# Editing a nanobody against an ArsR family regulator

The target, an ArsR family transcriptional regulator from the Rhizobium/Agrobacterium group, posed a problem of mixed chemistry. Its helices placed leucine, isoleucine and valine beside serines and charged side chains, so a binder had to cover greasy surface without stranding polar groups.

Target sequence: MSLSHSRRNQFVRLSSELLDAMANAQRLAILSILIGEEISVGSLSKRIGLSQSALSQHLSRLRSAGLVVTRRDAQTIYYRCEDSGVKQLVATLSELFPSKTPPASFGV

Starting nanobody: QVQLVESGGGLAKPGGSLRLSCVATGTIGYLNIKGWYRQAPGKDRELVAEITVLGKTNYADSVKGRFTISRDDAKNAVYLQMSDLKSEDTAVYYCNILVEYLGLPPSVNYTYWGQGTRVTVSS

Structure prediction before any mutation:
């Protein structure tokens, strides 16, 4: 296999793995939060509206795909996403499928 | 908590320029739209300009070609360069940040507002 074929096969495999890990409504929501902030499992569970056990299964899938990293502080585990591919894809998806709601009224 | 601090408002002559700045304190979600709205006395609040995380801009027709929005994510900031100012630009200008999260039910309160900075354009 030529160097060109080897690079093409790696691109397809890595891209497929990334997209597979992201192809889930809950994991997209999780990633959109974790890109912008580091957050504990407990706090993320409340934000997403999932039980901690269901959330942990999604986080395990993201971690095994290499998309999230962890930090332990005593008894608390924090998650963060630093993946530049996820950042770019999430931002692109938000522009392709805009869901913004205009402000309903002047806020203070 | 996130707080937005606006600056740069004040008095200007017609044809003049002002630069508004807004700096956010605290952590803001990655997918956000930063913008400027304005409200003149007796009028409804209107969008002036907004800019997405990828740099896509949207301007009110009344300010196109005269105002330029930009953002600096390293400083958590958004700016409005106002040129060729007119008396109808007189208003209180509000910084706004709308944060979006993919795959979540919409929430009507995923937005942050500054307290406003007054811009007065008069001879």
């Amino acid at each position: 296999m030529s160097l060109s074929h080897s690079r093409r096969n790696q691109f397809v495999r890595l891209s497929s793995e990334l997209l597979d890990a992201m192809a889930n409504a809950q994991r997209l929501a999780i990633l959109s939060i974790l890109i912008g902030e580091e957050i504990s499992v407990g706090s993320l569970s409340k934000r997403i509206g999932l039980s901690q056990s269901a959330l942990s299964q999604h986080l395990s899938r993201l971690r095994s795909a290499g998309l999230v990293v962890t930090r332990r502080d005593a008894q608390t585990i924090y998650y963060r996403c630093e993946d530049s591919g996820v950042k770019q894809l999430v931002a692109t998806l938000s522009e392709l499928f805009p869901s913004k709601t205009p402000p309903a009224s002047f806020g203070v | 908590q996130v707080q937005l601090v606006e600056s740069g408002g004040g008095l200007a002559k017609p044809g003049g320029s002002l630069r508004l700045s807004c700096v956010a304190t605290g952590t803001i979600g990655y997918l956000n739209i930063k913008g400027w709205y304005r409200q003149a006395p007796g009028k409804d609040r209107e969008l002036v300009a907004e800019i997405t995380v990828l740099g896509k801009t949207n301007y009110a027709d009344s300010v196109k070609g005269r105002f330029t929005i930009s953002r600096d994510d390293a400083k958590n900031a958004v700016y409005l360069q106002m040129s060729d100012l007119k008396s109808e630009d007189t208003a209180v200008y509000y910084c706004n940040i709308l944060v979006e999260y993919l795959g979540l039910p919409p929430s009507v309160n995923y937005t942050y507002w500054g307290q406003g900075t007054r811009v007065t354009v008069s001879s």

All structures and binding effects here came from computation rather than measurement. Each trial edited the working design, the best binder up to that point. Numbering runs sequentially along each chain, and CDR1 to CDR3 are the nanobody's binding loops.

## Trial 1: tyrosine 30 to asparagine, glutamate 50 to glutamine

As long as Asn30 and Gln50 were included, the binder was predicted to fall far short of the working design. Tyr30 in CDR1 had rested against target Ile35 and Lys87, while Glu50 in CDR2 had no steady partner. The variant could not be placed reliably, leaving the cause open.

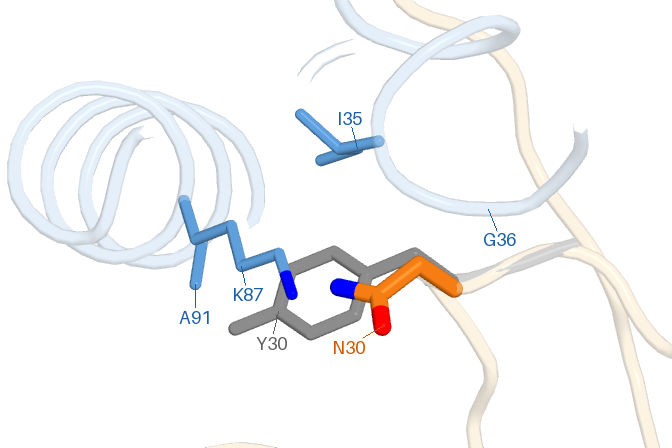
Tyrosine 30 to asparagine, old side chain gray and new orange, with target Ile35, Gly36, Lys87 and Ala91 in blue. In every panel, a dashed line is a polar contact in that particular model; some don't hold up in repeat predictions, and the text doesn't count them.

## Trial 2: tyrosine 30 to histidine, tyrosine 101 to glutamine

If His30 and Gln101 were applied, predicted binding dropped steeply. Tyr101 in CDR3 had covered target Ile33 and hydrogen-bonded to Arg47. Glutamine can hydrogen-bond but lacks a ring, which may have mattered, though no dependable model emerged.

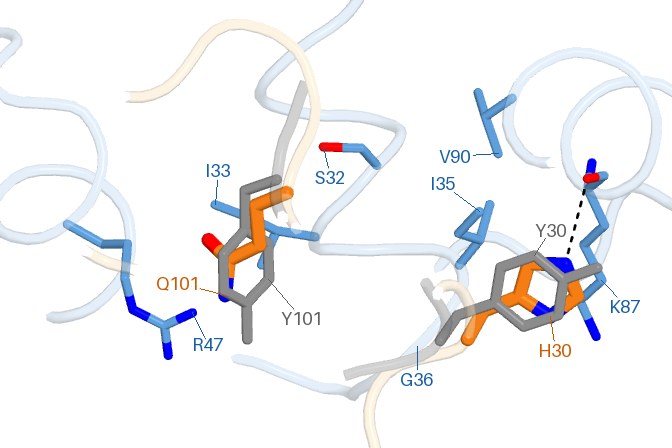
Tyrosine 30 to histidine and tyrosine 101 to glutamine, with target Ile33, Ile35, Arg47 and Lys87.

## Trial 3: tyrosine 30 to asparagine, leucine 102 to phenylalanine

The Asn30, Phe102 variant was likely to bind far less avidly than the working design. Leu102 in CDR3 had nestled among target Ser32, Val90 and Ser94, its backbone hydrogen-bonded to Ser32. A rigid ring may have fitted poorly there, but the variant's position was uncertain.

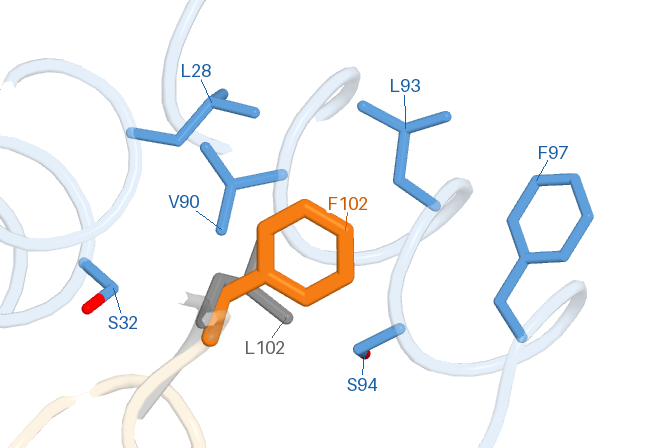
Leucine 102 to phenylalanine, with target Ser32, Val90, Leu93 and Ser94.

## Trial 4: leucine 31 to tyrosine, glutamate 100 to arginine

With Tyr31 and Arg100 included, the binder was predicted to outbind the working design by a wide margin. In CDR1, Leu31 had touched target Val90, Ala91 and Ser94; tyrosine traded Val90 for Glu95. In CDR3, Glu100 had only grazed target Ser99, whereas arginine lay against it and hydrogen-bonded to its backbone.

Both new side chains can donate hydrogen bonds, plausibly suiting this oxygen-rich helix end, though their contributions were not separated. Both were carried forward.

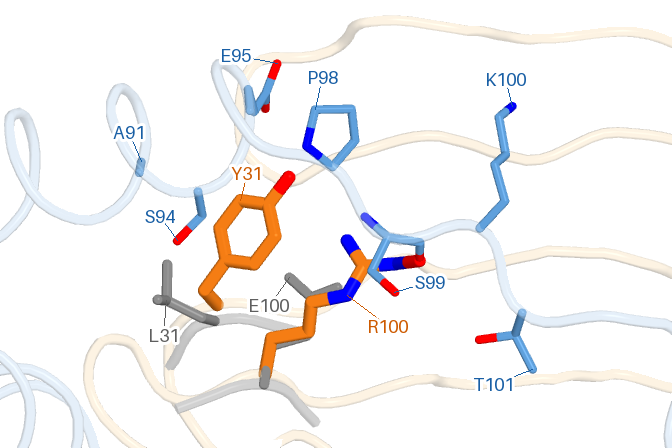
Leucine 31 to tyrosine and glutamate 100 to arginine, with target Ala91, Ser94, Glu95 and Ser99.

## Trial 5: glutamate 50 to aspartate, leucine 102 to glutamine

If Asp50 and Gln102 were introduced, computed binding fell sharply. Glu50 had by now formed a salt bridge with target Lys100, and Leu102 sat against target Val90, Leu93 and Ser94. Shortening the acid or putting an amide on that greasy patch could have been costly; no reliable structure distinguished them.

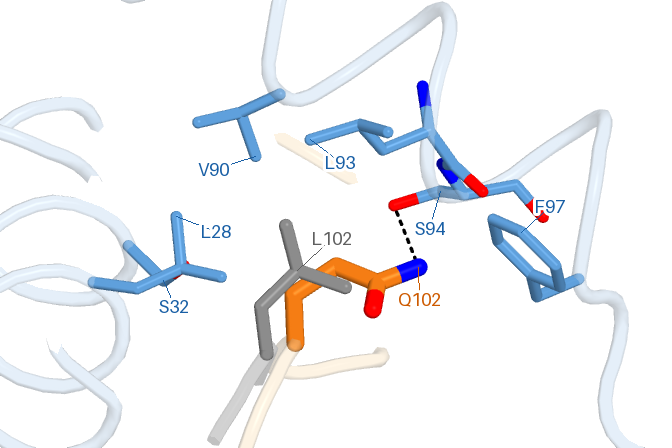
Leucine 102 to glutamine, with target Ser32, Val90, Leu93 and Ser94.

## Trial 6: lysine 56 to alanine, tyrosine 101 to glutamate

The Ala56, Glu101 variant was expected to bind much less avidly, and its placement was unresolved. Lys56 in CDR2 had only brushed target Glu95. Glu101 might have paired with target Arg47, but it gave up the ring covering Ser32 and Ile33 and risked repelling Glu37.

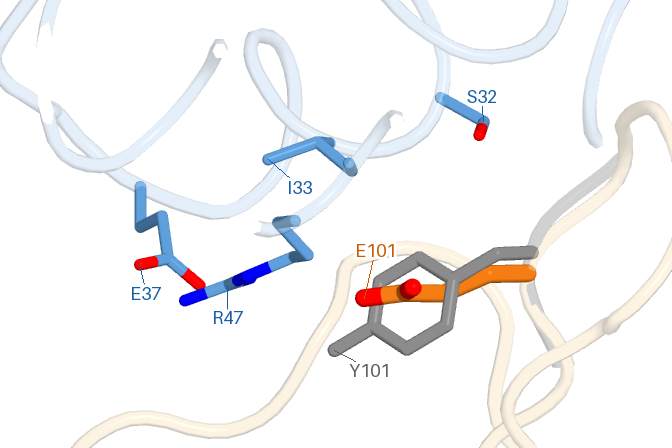
Tyrosine 101 to glutamate, with target Ser32, Ile33, Glu37 and Arg47.

## Trial 7: lysine 56 to arginine, glycine 103 to phenylalanine

As long as Arg56 and Phe103 were present, the binder was predicted to underperform badly. Arginine preserved the charge near target Glu95, while phenylalanine added bulk where CDR3 had skimmed target Ala25 and Ala29. Losing glycine's flexibility was a possible cause, unconfirmed by any trustworthy model.

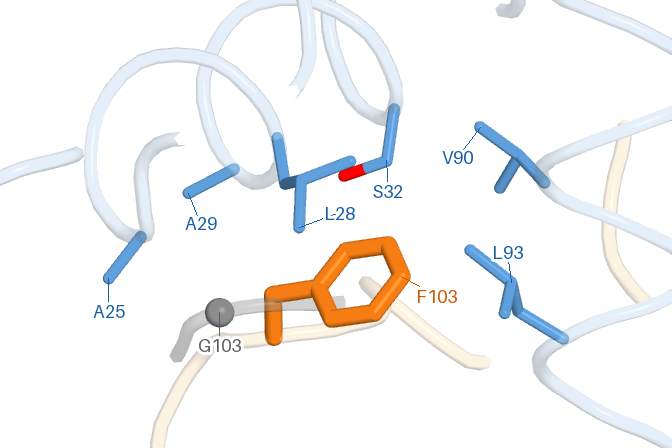
Glycine 103 to phenylalanine, with target Ala25, Leu28 and Ala29.

## Trial 8: threonine 52 to arginine, leucine 102 to asparagine

If Arg52 and Asn102 were applied, predicted binding went far down, with no settled arrangement. Thr52 in CDR2 had hydrogen-bonded to target Glu95, and arginine, despite its complementary charge, may have been too long. Asn102 also offered little nonpolar surface to target Val90 and Leu93.

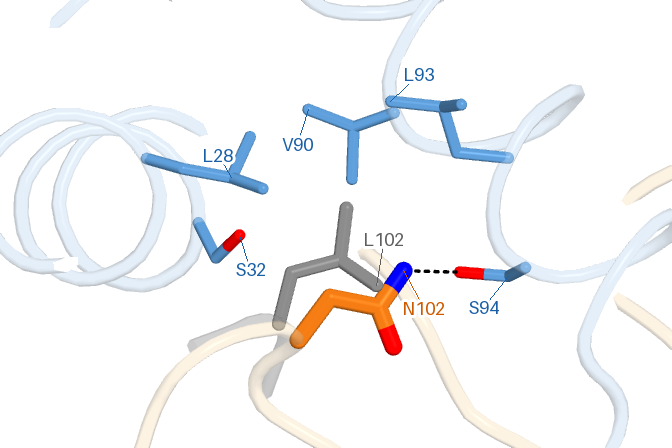
Leucine 102 to asparagine, with target Ser32, Val90 and Leu93.

## Trial 9: tyrosine 101 to histidine, leucine 102 to valine

The His101, Val102 variant was likely to bind far more weakly. Histidine still touched target Ile33 but lost Ser32 and the hydrogen bond to Arg47. Valine gained target Leu28 and a backbone hydrogen bond with Ala29, yet left Val90 and Leu93. Both shorter side chains seemed to lack the needed reach.

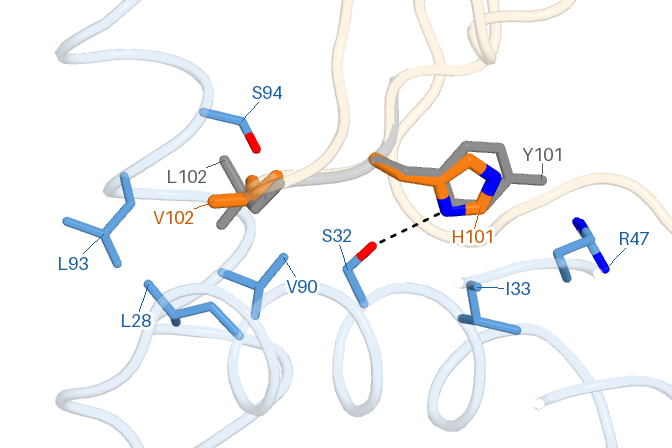
Leucine 102 to valine and tyrosine 101 to histidine, with target Leu28, Ile33, Arg47, Val90 and Leu93.

## Trial 10: tyrosine 30 to asparagine, valine 108 to alanine

With Asn30 and Ala108 included, the binder was predicted to outbind the working design, and both were kept. Tyr30 had leaned on target Ile35 and Lys87, hydrogen-bonding to the latter's backbone. The compact asparagine instead hydrogen-bonded to the backbone of target Ser32 and Ile33, beside Gly36 and Glu37. Binder Tyr101 also gained a hydrogen bond to target Glu37.

Position 108 in CDR3 made no steady contact either way, so Asn30 was the likelier contributor, though it was not isolated. Its earlier poor showings had involved different accompanying edits and preceded Tyr31 and Arg100.

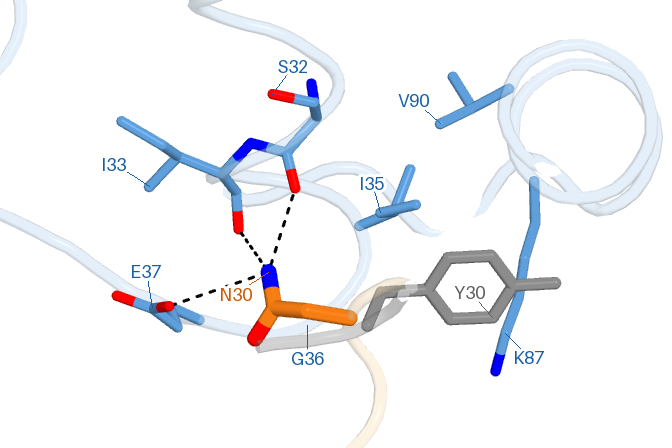
Tyrosine 30 to asparagine, with target Ser32, Ile33, Gly36, Glu37 and Lys87.

## Trial 11: tyrosine 31 to leucine, tyrosine 110 to asparagine

If Leu31 and Asn110 were introduced, computed binding dropped greatly. Tyr31 had been hydrogen-bonding to target Glu95; leucine touched only Val90 and Ala91, and binder Asn30 lost its hydrogen bonds to the target backbone. Position 110 in CDR3 grazed target Arg47 either way, pointing tentatively to Tyr31 as a support for CDR1.

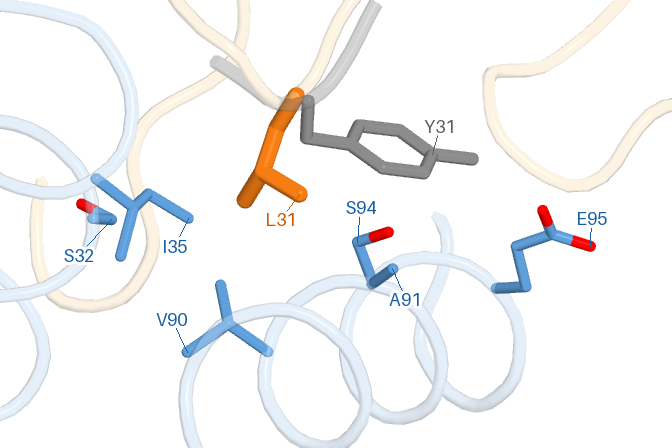
Tyrosine 31 to leucine, with target Val90, Ala91, Ser94 and Glu95.

## Trial 12: glutamate 50 to glutamine, leucine 98 to tyrosine

The Gln50, Tyr98 variant was expected to bind far less avidly. Neither original residue had a steady partner in this working design. Tyr98 in CDR3 reached target Pro102, while binder Asn30 lost target Glu37 and binder Leu102 lost target Leu28. These small shifts did not explain so large a decline.

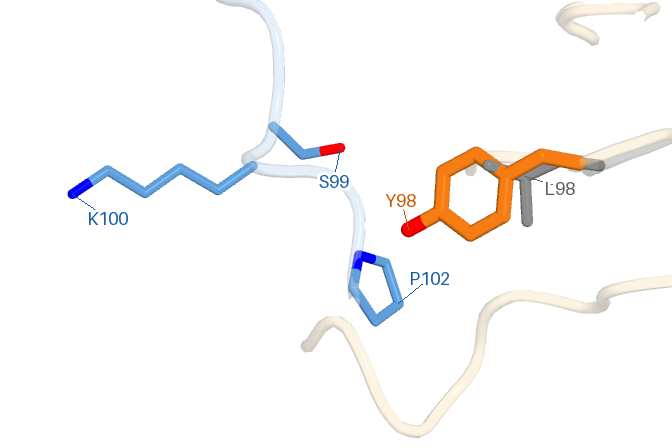
Leucine 98 to tyrosine, with target Ser99, Lys100 and Pro102.

## Trial 13: glutamate 50 to glutamine, valine 53 to methionine

As long as Gln50 and Met53 were included, the binder was predicted to track the working design closely, so neither was adopted. Val53 in CDR2 had brushed target Ala91 and Glu95. Met53 hydrogen-bonded to Glu95 through its backbone, which required no particular side chain. Gln50 made no steady contact and appeared tolerable, casting suspicion on Tyr98 in the previous trial.

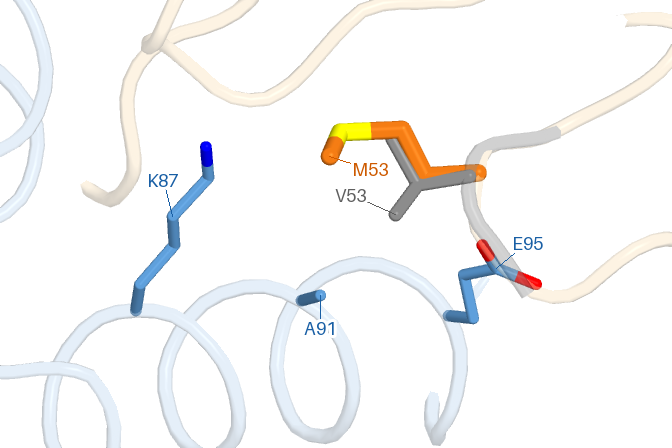
Valine 53 to methionine, with target Lys87, Ala91 and Glu95.

## Trial 14: glycine 29 to arginine, glycine 103 to tyrosine

If Arg29 and Tyr103 were applied, predicted binding went down. Both glycines had only skimmed the target. Arg29 in CDR1 hydrogen-bonded to the backbone of target Ile35, and Tyr103 spread across target Ala25, Leu28 and Phe106, while binder Asn30 lost target Glu37. The added contacts may not have repaid the strain of replacing flexible glycines.

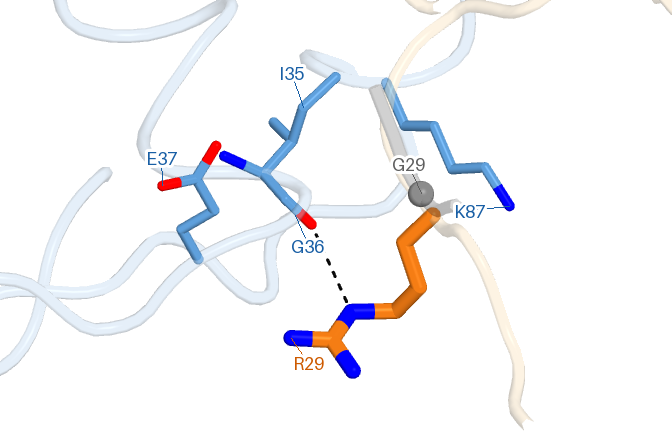
Glycine 29 to arginine, with target Ile35, Gly36, Glu37 and Lys87.

## Trial 15: leucine 54 to threonine, leucine 104 to alanine

The Thr54, Ala104 variant was likely to bind much more weakly and could not be positioned with confidence. Leu54 in CDR2 had covered target Ala91 and Glu95, and Leu104 in CDR3 had covered target Ala29 and Ile33. Shrinking both probably sacrificed nonpolar burial.

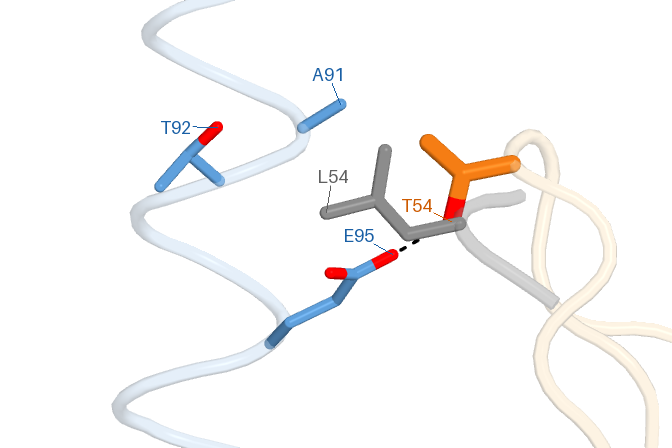
Leucine 54 to threonine, with target Ala91, Thr92 and Glu95.

## Trial 16: lysine 56 to aspartate, arginine 100 to glycine

With Asp56 and Gly100 present, the binder was predicted to trail the working design by far, and its placement was unclear. Arg100 had lain along target Ser99, now hydrogen-bonding to the backbone of target Ser94. Glycine removed that side chain, while Asp56 risked repelling target Glu95; either could have hurt.

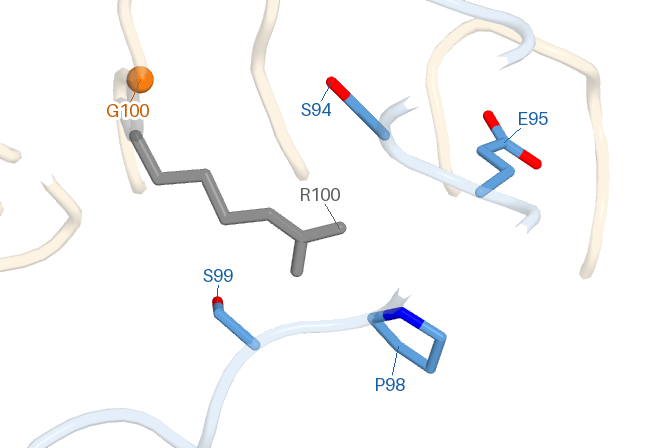
Arginine 100 to glycine, laid onto the earlier design's pose, with target Ser94, Glu95, Pro98 and Ser99.

## Trial 17: threonine 52 to isoleucine, leucine 54 to phenylalanine

If Ile52 and Phe54 were introduced, computed binding plunged. Isoleucine lacked the hydroxyl that Thr52 had offered target Glu95, and phenylalanine may have crowded the spot where Leu54's backbone had bonded to the same residue. No dependable structure tested either idea.

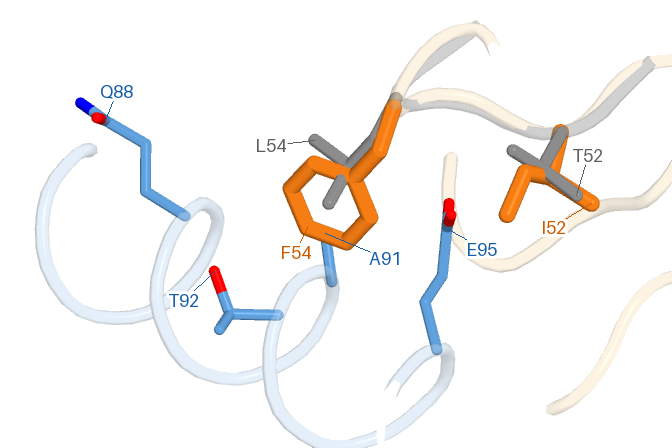
Leucine 54 to phenylalanine and threonine 52 to isoleucine, laid onto the earlier design's pose, with target Ala91, Thr92 and Glu95.

## Trial 18: glycine 29 to serine, tyrosine 31 to methionine

The Ser29, Met31 variant was expected to bind far less avidly, with no reliable binding geometry. Methionine could not reproduce Tyr31's hydrogen bond to target Glu95, and serine may have restricted CDR1 where glycine had passed target Ile35 and Gly36.

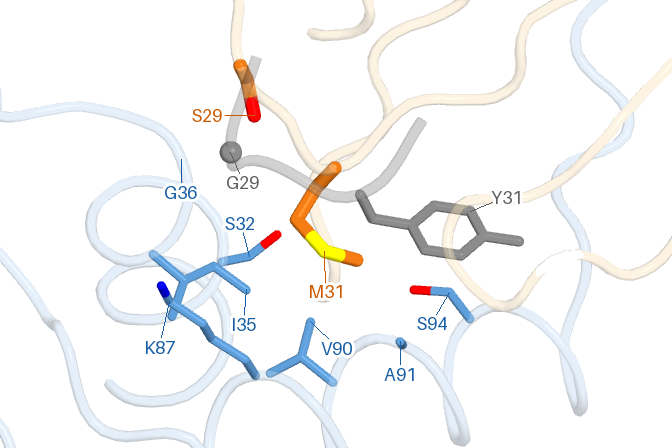
Tyrosine 31 to methionine and glycine 29 to serine, with target Ile35, Gly36, Ala91 and Ser94.

## Trial 19: asparagine 30 to tyrosine, tyrosine 31 to isoleucine

As long as Tyr30 and Ile31 were included, the binder was predicted to underperform greatly. Tyr30 returned to target Ile35 and Lys87, giving up asparagine's backbone partners, and Ile31 touched Val90 and Ala91 without reaching Glu95. Binder Tyr101 also lost its bond to target Glu37. Nonpolar contact apparently could not replace these hydrogen bonds.

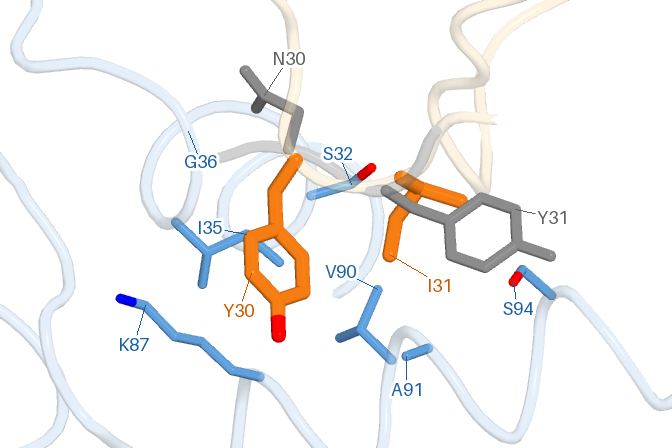
Asparagine 30 to tyrosine and tyrosine 31 to isoleucine, with target Ser32, Ile35, Lys87, Val90 and Ala91.

## The resulting design and what the target wants

The best design came from trial 10, carrying Asn30, Tyr31, Arg100 and Ala108. It was predicted to bind far better than the starting nanobody, with a confidently modelled interface.

Final nanobody: QVQLVESGGGLAKPGGSLRLSCVATGTIGNYNIKGWYRQAPGKDRELVAEITVLGKTNYADSVKGRFTISRDDAKNAVYLQMSDLKSEDTAVYYCNILVRYLGLPPSANYTYWGQGTRVTVSS

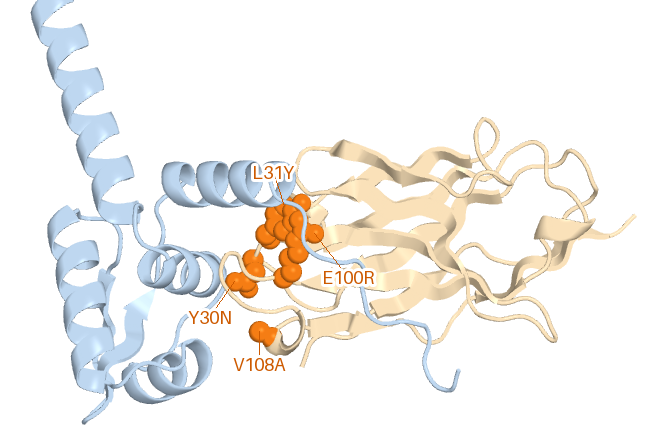
The final complex, target pale blue and binder pale orange, with side chains that differ from the start as orange spheres.

The predictions favored a nonpolar center ringed by hydrogen bonds. At the center, binder Leu102 covered target Leu28, Val90 and Leu93, binder Leu104 covered target Ala29 and Ile33, and framework Trp113 met target Phe106. On one side, a small amide at binder position 30 engaged the target backbone, while Tyr101 offered its ring to target Ile33 and hydrogen-bonded to Glu37 and Arg47. On the other, binder Tyr31, Thr52 and the Leu54 backbone converged on target Glu95, and the long donor Arg100 reached the Ser94 backbone.

Because edits came in pairs, the cautions for individual positions remain inferences. The predictions disfavored polar, shorter or aromatic replacements for Leu102, resizing Leu54 or shrinking Leu104, purely nonpolar residues at 31, substitutes for Thr52 or Tyr101, and side chains in place of Gly29 or Gly103.